The starting design was a 63-residue minibinder that laid its first and fourth helices against a helical surface of the response regulator TodT from Gimesia.

Target sequence: MNMDNLFPDIFLIDDDDAIRNSTSALLNSQGISVIQFNSAEDFLSRTDNTIRGCVISDFHMKEGLNGIDLLKRMQMSDYQLPVIIISGSLTEPDKVEAIASGAYAILEKIDLPQCLLKLINAALNETG

Starting binder sequence: MLSEEEIEKLQDELIESLKKDPVYKSLNKKEQFEYARPQADFLKTPAEKKLYIATLQVWINWQ

Predicted complex (target, then binder):
């Protein structure tokens, strides 16, 4: 897709403004374009299954759908892009369920600055 | 500009230095940023400075 540069590389979903903004700034520092959403519902209402790139979503959002709910909704709507779930304290059953629901990967928050860029590059190269 | 190795090295060195700095650990999040931010002035390239600042902000927010 020669026109991929006209669309964002990353759809970032996190209800914490400081985390969402600083994560976006890190990605932008490396030339990765980002569009931000503060909830899964906002993402689902403004997108459809034609989007490409990679979704990064926090798992725990205070209100509304969580990351597993998002994965299931994206599966049912036939979205075709990888989803990375970010977690600070995900239980093993939740990790199993996220992978079963189609998550490309789960990234622990303690690993975030060091591992995020590598993981994103891998995910985007598979879709390109 | 920066290779994956350069990125990893800068991020690892920054984070390791913060973990070992008792003054940094005694500060709140706003003070931590202002305390550590000036170290970017010693980096040679704009790309390195930008990566340092962005990595520092992510690290502080995740603690």
């Amino acid at each position: 897709m020669n026109m991929d540069n006209l669309f964002p590389d990353i759809f970032l979903i996190d209800d914490d403004d400081a985390i969402r903004n600083s994560t976006s700034a890190l990605l932008n520092s490396q030339g990765i374009s980002v569009i931000q959403f503060n909830s899964a519902e906002d993402f689902l209402s403004r997108t459809d299954n034609t989007i490409r790139g990679c979704v990064i979503s926090d798992f725990h959002m205070k209100e509304g759908l969580n990351g597993i709910d998002l994965l299931k909704r994206m599966q049912m709507s036939d979205y075709q892009l990888p989803v990375i779930i970010i977690s600070g304290s995900l239980t093993e059953p939740d990790k199993v369920e996220a992978i079963a629901s189609g998550a490309y990967a789960i990234l622990e928050k303690i690993d975030l600055p060091q591992c995020l860029l590598k993981l994103i590059n891998a995910a985007l190269n598979e879709t390109g | 500009m920066l290779s994956e190795e350069e990125i990893e090295k800068l991020q690892d060195e920054l984070i390791e230095s913060l973990k070992k700095d008792p003054v940094y650990k005694s500060l709140n999040k706003k003070e931590q940023f202002e305390y550590a931010r000036p170290q970017a002035d010693f980096l040679k390239t704009p790309a390195e400075k930008k990566l340092y600042i962005a990595t520092l902000q992510v690290w502080i927010n995740w603690q």

All structures and binding outcomes described here were computed, not measured. On binder helix 1, Glu8 formed a salt bridge with target Lys118, while Gln11 and Asp12 hydrogen-bonded to the backbone of target Pro113 and to Gln114, respectively. Binder Ile15 rested on both those residues, and Ile7 on target Gln30. Along helix 4, Lys50 met target Ser29, and Ala54, Val58, Trp59 and Trp62 covered a largely nonpolar patch including target Ile19, Leu26, Leu112 and Pro113. Binder Asn61 hydrogen-bonded to target Ser22 and the Ala18 backbone.

The first trial combined the binder swaps Lys50→Glu, Trp59→Phe and Trp62→Tyr. Predicted affinity was higher, and the variant became the incumbent, the design on which further swaps were made. Glu50 still lay against target Ser29, and Phe59 against Pro113. Tyr62 kept target Ile19, Lys109 and Leu112 but no longer reached Ile86. Smaller rings apparently sufficed, although no single swap could be credited.

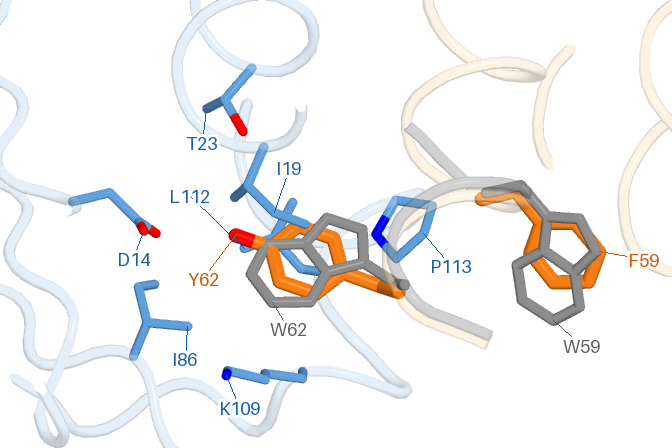
Trp62→Tyr and Trp59→Phe near target Ile19, Ile86 and Pro113, with old side chains gray, new ones orange and target residues blue. The close-ups each come from a single predicted structure, whose polar contacts are dashed; the text follows the consensus of the predictions, so the two can differ.

Trial 2 introduced Glu8→Asp and Leu51→Met, and scored far below the incumbent. No reliable pose emerged. The shorter aspartate may have struggled to reach target Lys118, while flexible methionine may have fitted poorly where leucine had brushed target Leu26, Ser29 and Gln30.

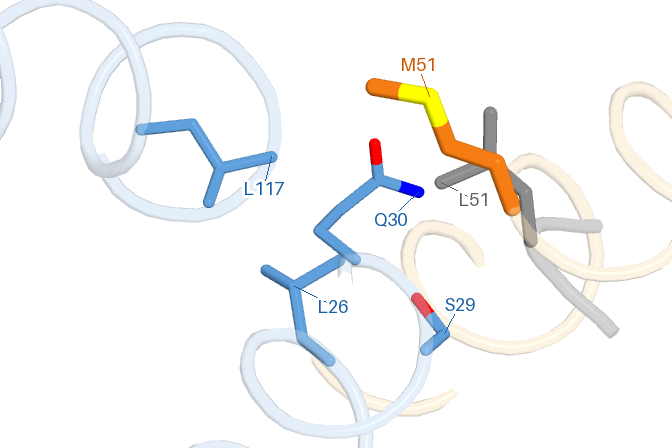
Leu51→Met beside target Leu26, Ser29, Gln30 and Leu117.

With Lys19→Arg and Ala54→Arg in trial 3, the modelled interface improved, and both swaps were kept. Lys19 had only grazed target Gln114, whereas Arg19 hydrogen-bonded to it and to the Ile110 backbone. Arg54 retained alanine's contact with target Leu26 and extended to Ala25. Arginine offers both a hydrogen-donating tip and a long stem for packing, and either could have helped.

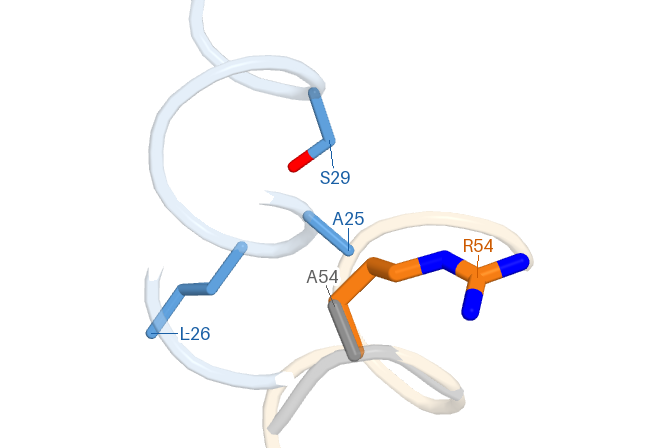
Ala54→Arg beside target Ala25, Leu26 and Ser29.

Trial 4 made the swaps Ile7→Val, Arg54→Ala and Tyr62→Trp, and predicted affinity was lower. Position 7 remained marginal to the interface. Ala54 gave up target Ala25, while Trp62 regained target Ile86, so the larger ring's extra reach did not translate into a net benefit.

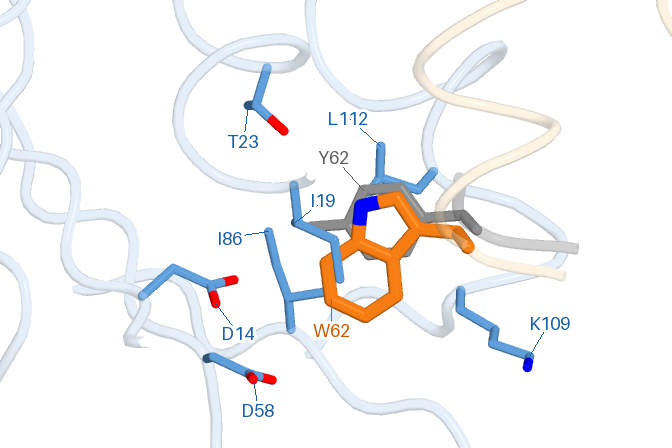
Tyr62→Trp among target Ile19, Ile86, Lys109 and Leu112.

Arg54→His, Val58→Lys and Phe59→Val, in trial 5, gave what was expected to be a much weaker binder. It could not be placed on the target with confidence. Val58 had sat centrally against target Ser22, Leu26 and Pro113, where burying a lysine's charge would probably be costly, though the accompanying swaps could also have removed useful packing.

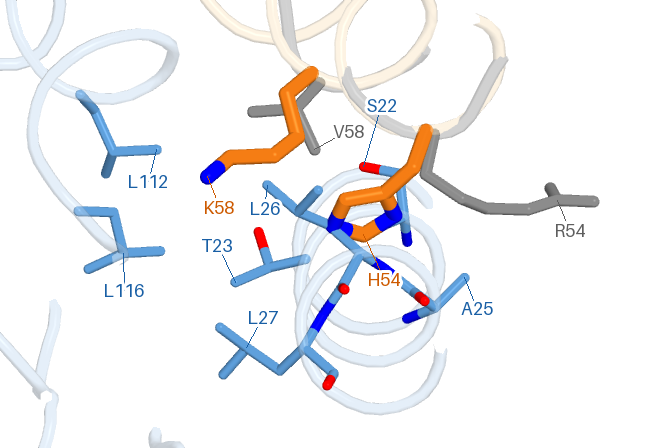
Val58→Lys and Arg54→His, overlaid on the earlier pose, near target Ser22, Ala25, Leu26 and Leu112.

In trial 6, Ile7→Asn, Arg54→Phe and Asn61→Ile were applied together, and the modelled interface deteriorated sharply. The binder shifted, with Phe54 lying against target Leu26, Gln30 and Leu117 and Asn7 finding no lasting partner. Ile61 touched target Ile19 and Ser22, but its side chain could not replace asparagine's hydrogen bonds. Binder Gln11 and Ile15 also lost their hold around target Pro113, suggesting that the new packing came at the expense of helix 1.

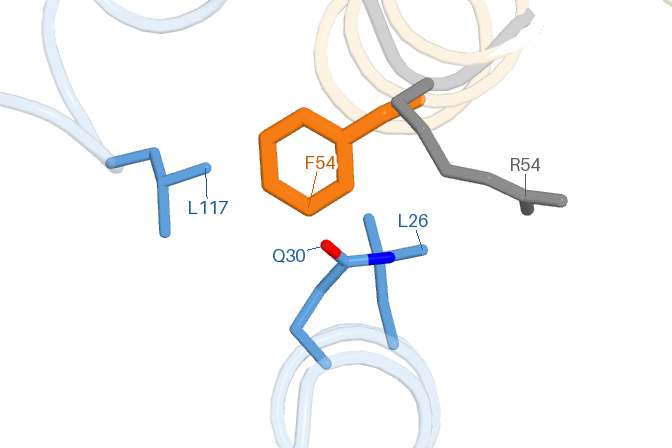
Arg54→Phe near target Leu26, Gln30 and Leu117, with the old binder overlaid on the new pose.

Trial 7 restored the starting residues through Arg54→Ala, Phe59→Trp and Tyr62→Trp. Predicted affinity was far lower. Ala54 lost target Ala25, yet Trp59 added target Leu112, and Trp62 added Ile86 and a hydrogen bond to Thr23, so the contacts did not explain the size of the drop. The milder decline in trial 4 cast suspicion on Trp59, although those variants also differed at position 7.

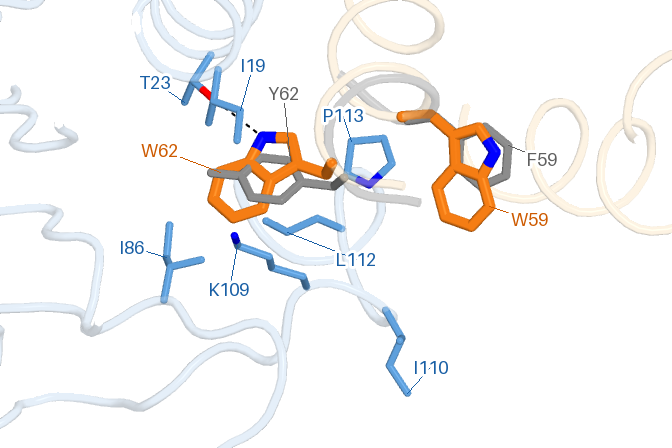
Tyr62→Trp and Phe59→Trp near target Thr23, Ile86, Leu112 and Pro113.

The pair Gln11→Met and Asp12→Trp, in trial 8, scored far below the incumbent. The hydrogen bonds from these positions to target Pro113 and Gln114 disappeared. Trp12 lay over both residues instead, while Met11 made no persistent contact. Binder Ile15 lost its packing and Glu8 its salt bridge, as though the bulky indole had crowded its neighbours away from the target.

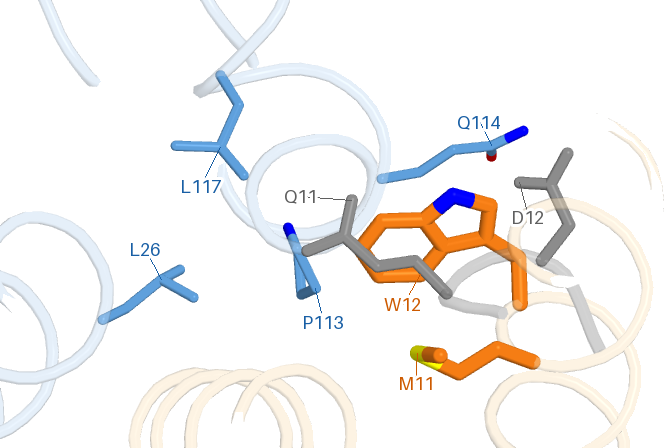
Asp12→Trp and Gln11→Met beside target Pro113, Gln114 and Leu117.

Trial 9 tested Glu4→Gln and Leu51→Gln, and predicted affinity was much lower, with no dependable binding arrangement. Glu4 had merely skirted target Asn121, and Leu51 had lightly touched target Leu26, Gln30 and Leu117. Such faint contacts explained little, though a polar amide at 51 might have suited neither the nearby leucines nor the binder's own packing.

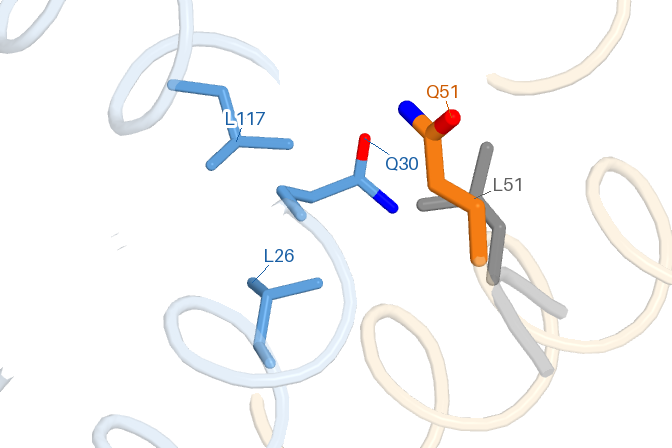
Leu51→Gln near target Leu26, Gln30 and Leu117.

When trial 10 paired Arg54→Ala with Phe59→Tyr, the modelled interface deteriorated. Tyr59 stayed on target Pro113, but Ala54 lost target Ala25, and binder Arg19 lost its hydrogen bonds. Each return to alanine at 54 had now accompanied a decline, consistent with a contribution from arginine, although that swap was not isolated.

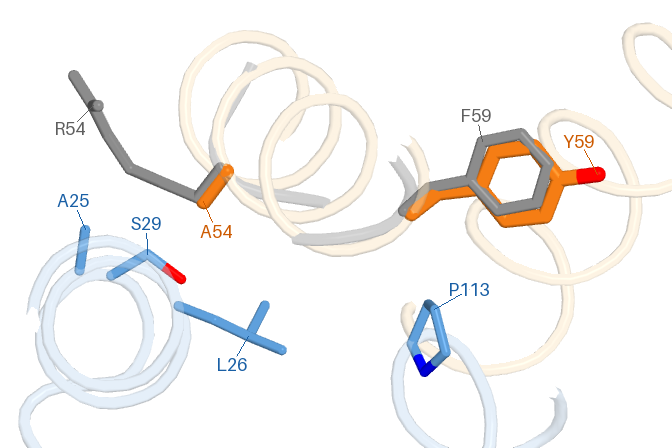
Arg54→Ala and Phe59→Tyr near target Ala25, Leu26 and Pro113.

Trial 11 brought in Glu4→Tyr and Ile7→Gln, and the variant was expected to be a far weaker binder. Both positions had been peripheral, and both now packed and hydrogen-bonded, Tyr4 with target Asn121 and Gln7 with target Gln30. These gains left the outcome unexplained. In general, exposed hydrogen bonds can add little because they replace bonds to water.

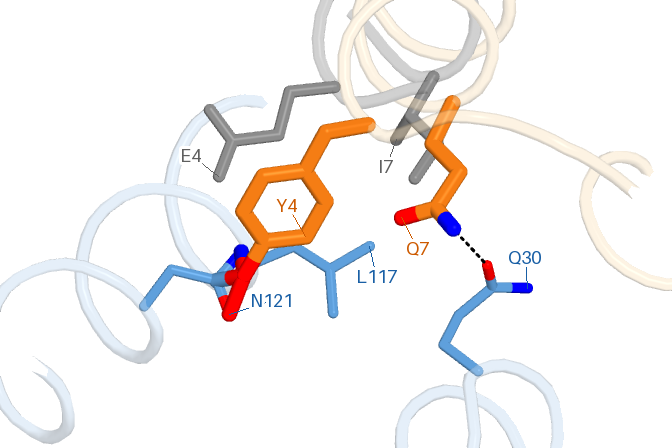
Ile7→Gln and Glu4→Tyr beside target Gln30, Leu117 and Asn121.

Thr55→Lys, Val58→Asn and Asn61→Met made up trial 12, which scored far below the incumbent and yielded no trustworthy pose. Thr55 had bordered target Leu26 and Pro113, and Val58 had pressed against them, so the swaps probably directed polar groups toward a nonpolar surface. Methionine, in turn, could not reproduce the hydrogen bonds from Asn61 to target Ala18 and Ser22.

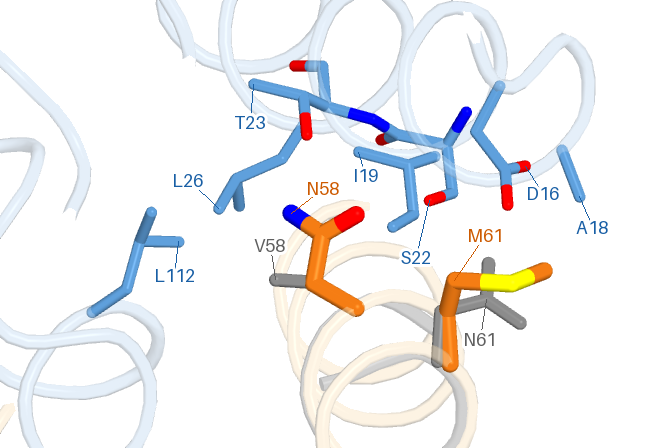
Val58→Asn and Asn61→Met, overlaid on the earlier pose, near target Ala18, Ser22 and Leu26.

For Glu50→Gly with Arg54→Met, in trial 13, predicted affinity was far lower. The binder's placement became uncertain. The original residues had covered target Ser29, Ala25 and Leu26. Methionine might have mimicked arginine's stem, but glycine has no side chain and tends to destabilise helices, so a loosened helix 4 was one possible cause.

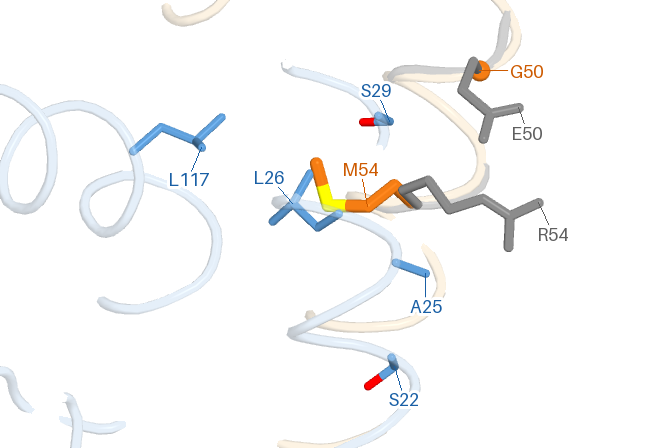
Arg54→Met and Glu50→Gly, overlaid on the earlier pose, beside target Ala25, Leu26 and Ser29.

Trial 14, comprising Glu4→Leu and Arg19→Tyr, scored below the incumbent. Leu4 stayed at the fringe, near target Lys118 and Asn121. Tyr19 only skimmed target Ile110, without arginine's hydrogen bonds, and binder Asp12 lost its bond to target Gln114. New packing by binder Gln11 seemingly did not compensate for leaving that target amide with fewer polar partners.

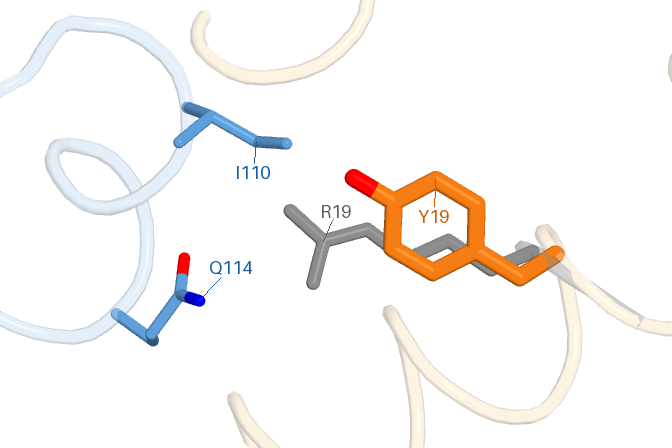
Arg19→Tyr beside target Ile110 and Gln114.

Trial 15 combined Asn61→Asp and Tyr62→Val. Predicted affinity was higher, and this variant became the incumbent. Asp61 kept the hydrogen bond to target Ser22 and lay against Ala18 and Ile19, giving up the bond to the Ala18 backbone. Val62 reached target Ile19, Lys109 and Leu112 just as tyrosine had. Binder Asp12, Thr55 and Val58 gained packing on target Gln114, Pro113 and Leu112, respectively, although binder Arg19 lost its hydrogen bonds. The compact valine may have allowed closer seating, but its effect could not be separated from that of Asp61.

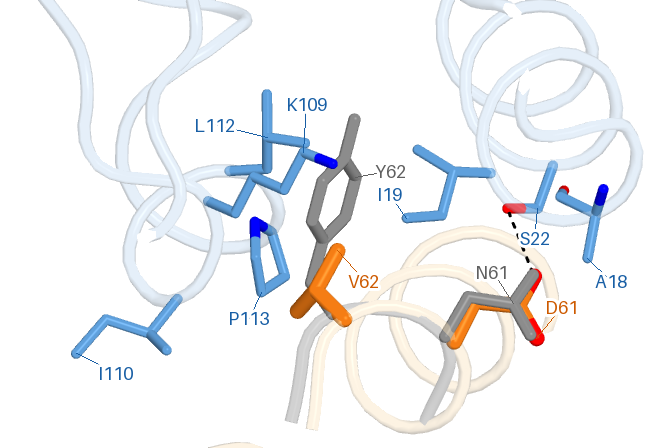
Tyr62→Val and Asn61→Asp among target Ala18, Ile19, Ser22, Lys109 and Leu112.

After Gln11→Glu and Phe59→Leu in trial 16, the modelled interface deteriorated severely, leaving no credible pose. Both original residues had engaged target Pro113. A proline backbone can only accept a hydrogen bond, which glutamine can donate and charged glutamate cannot. That mismatch was a plausible cause, as was the loss of phenylalanine's broad face against the proline.

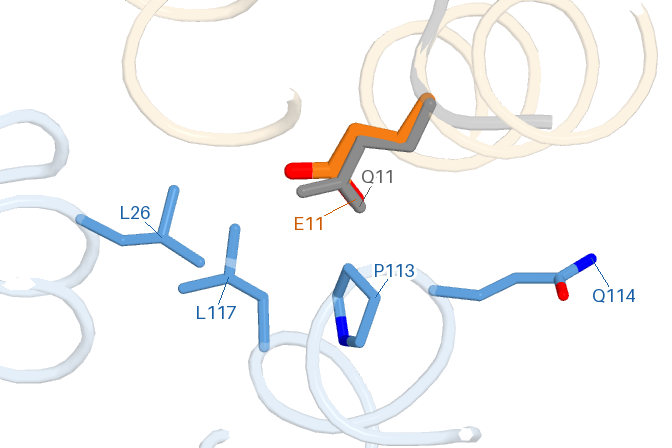
Gln11→Glu, overlaid on the earlier pose, near target Pro113, Gln114 and Leu117.

Trial 17 applied Glu4→Asp and Gln63→Met and scored far below the incumbent. No bound arrangement was predicted with confidence. Glu4 had made only glancing contact with target Lys118 and Asn121, as had the terminal Gln63 with target Ile110, so the contacts offered no clear reason.

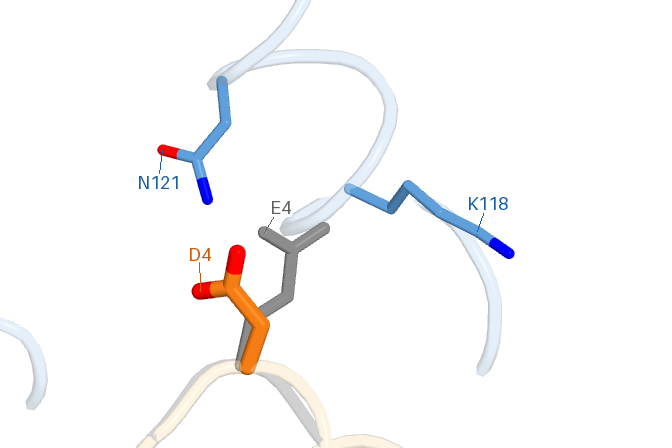
Glu4→Asp, overlaid on the earlier pose, beside target Lys118 and Asn121.

Carrying Glu8→Ala, Ile15→Ser and Thr55→Arg, the variant in trial 18 was expected to be a much weaker binder, and its pose was unresolved. Alanine could not preserve the salt bridge to target Lys118, and serine offered little of the nonpolar bulk that Ile15 had set against target Pro113 and Gln114. Arginine may also have been too large for threonine's place beside that proline.

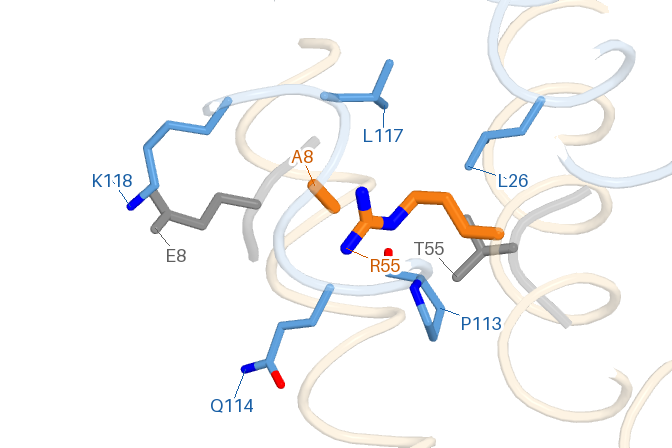
Thr55→Arg and Glu8→Ala, overlaid on the earlier pose, near target Leu26, Pro113 and Lys118.

In trial 19, Glu4→Leu and Gln57→Asn gave a far lower predicted affinity and no convincing placement. Gln57 had rested against target Ser22, which the shorter asparagine might not have reached. The peripheral Leu4 had been compatible with a defined pose in trial 14, pointing tentatively to position 57, although the background differed.

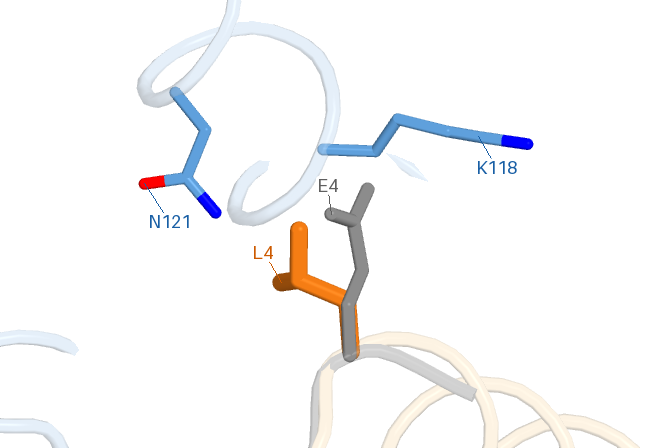
Glu4→Leu, overlaid on the earlier pose, beside target Lys118 and Asn121.

The best design overall was the incumbent from trial 15, which scored far above the start and had a confidently predicted interface. Its net changes were Lys19→Arg, Lys50→Glu, Ala54→Arg, Trp59→Phe, Asn61→Asp and Trp62→Val.

Final binder sequence: MLSEEEIEKLQDELIESLRKDPVYKSLNKKEQFEYARPQADFLKTPAEKELYIRTLQVFIDVQ

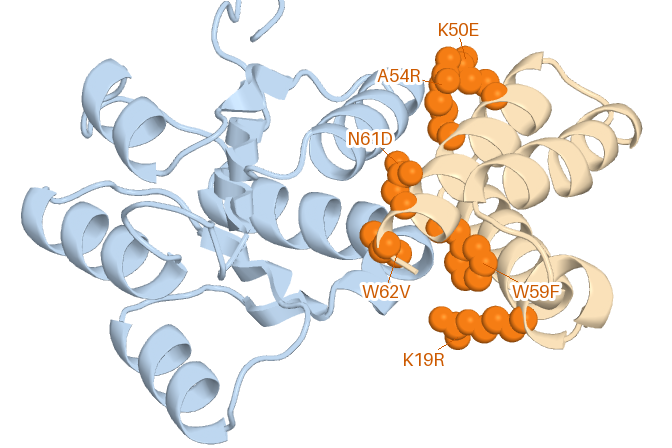
The whole final complex, with the target pale blue, the binder pale orange and side chains that differ from the start as orange spheres.

Taken together, and allowing that swaps always came in groups, the predictions favoured moderately sized nonpolar side chains over target Ile19, Leu26, Leu112 and Pro113. Binder Val58, Phe59 and Val62 supplied these, supported by Ile15 and the small Thr55. On helix 1, the favoured polar partners were an acid at 8 long enough to reach target Lys118, a hydrogen-bond donor at 11 for the target Pro113 backbone, and an acceptor at 12 for target Gln114. On helix 4, they were Arg54 across target Ala25 and Leu26, Glu50 at target Ser29, and Gln57 and a small hydrogen-bonding residue at 61 beside target Ser22.

The predictions disfavoured combinations that put polar or charged residues at binder position 58, long basic ones at 55, purely nonpolar ones at 61, glycine at 50, or tryptophan at 12, 59 or 62. Variants altering the lightly engaged positions 4, 7 and 51 also scored below the incumbent, even when they gained contacts. Compact central packing with well-matched polar partners around it was favoured over added bulk or extra contacts at the rim.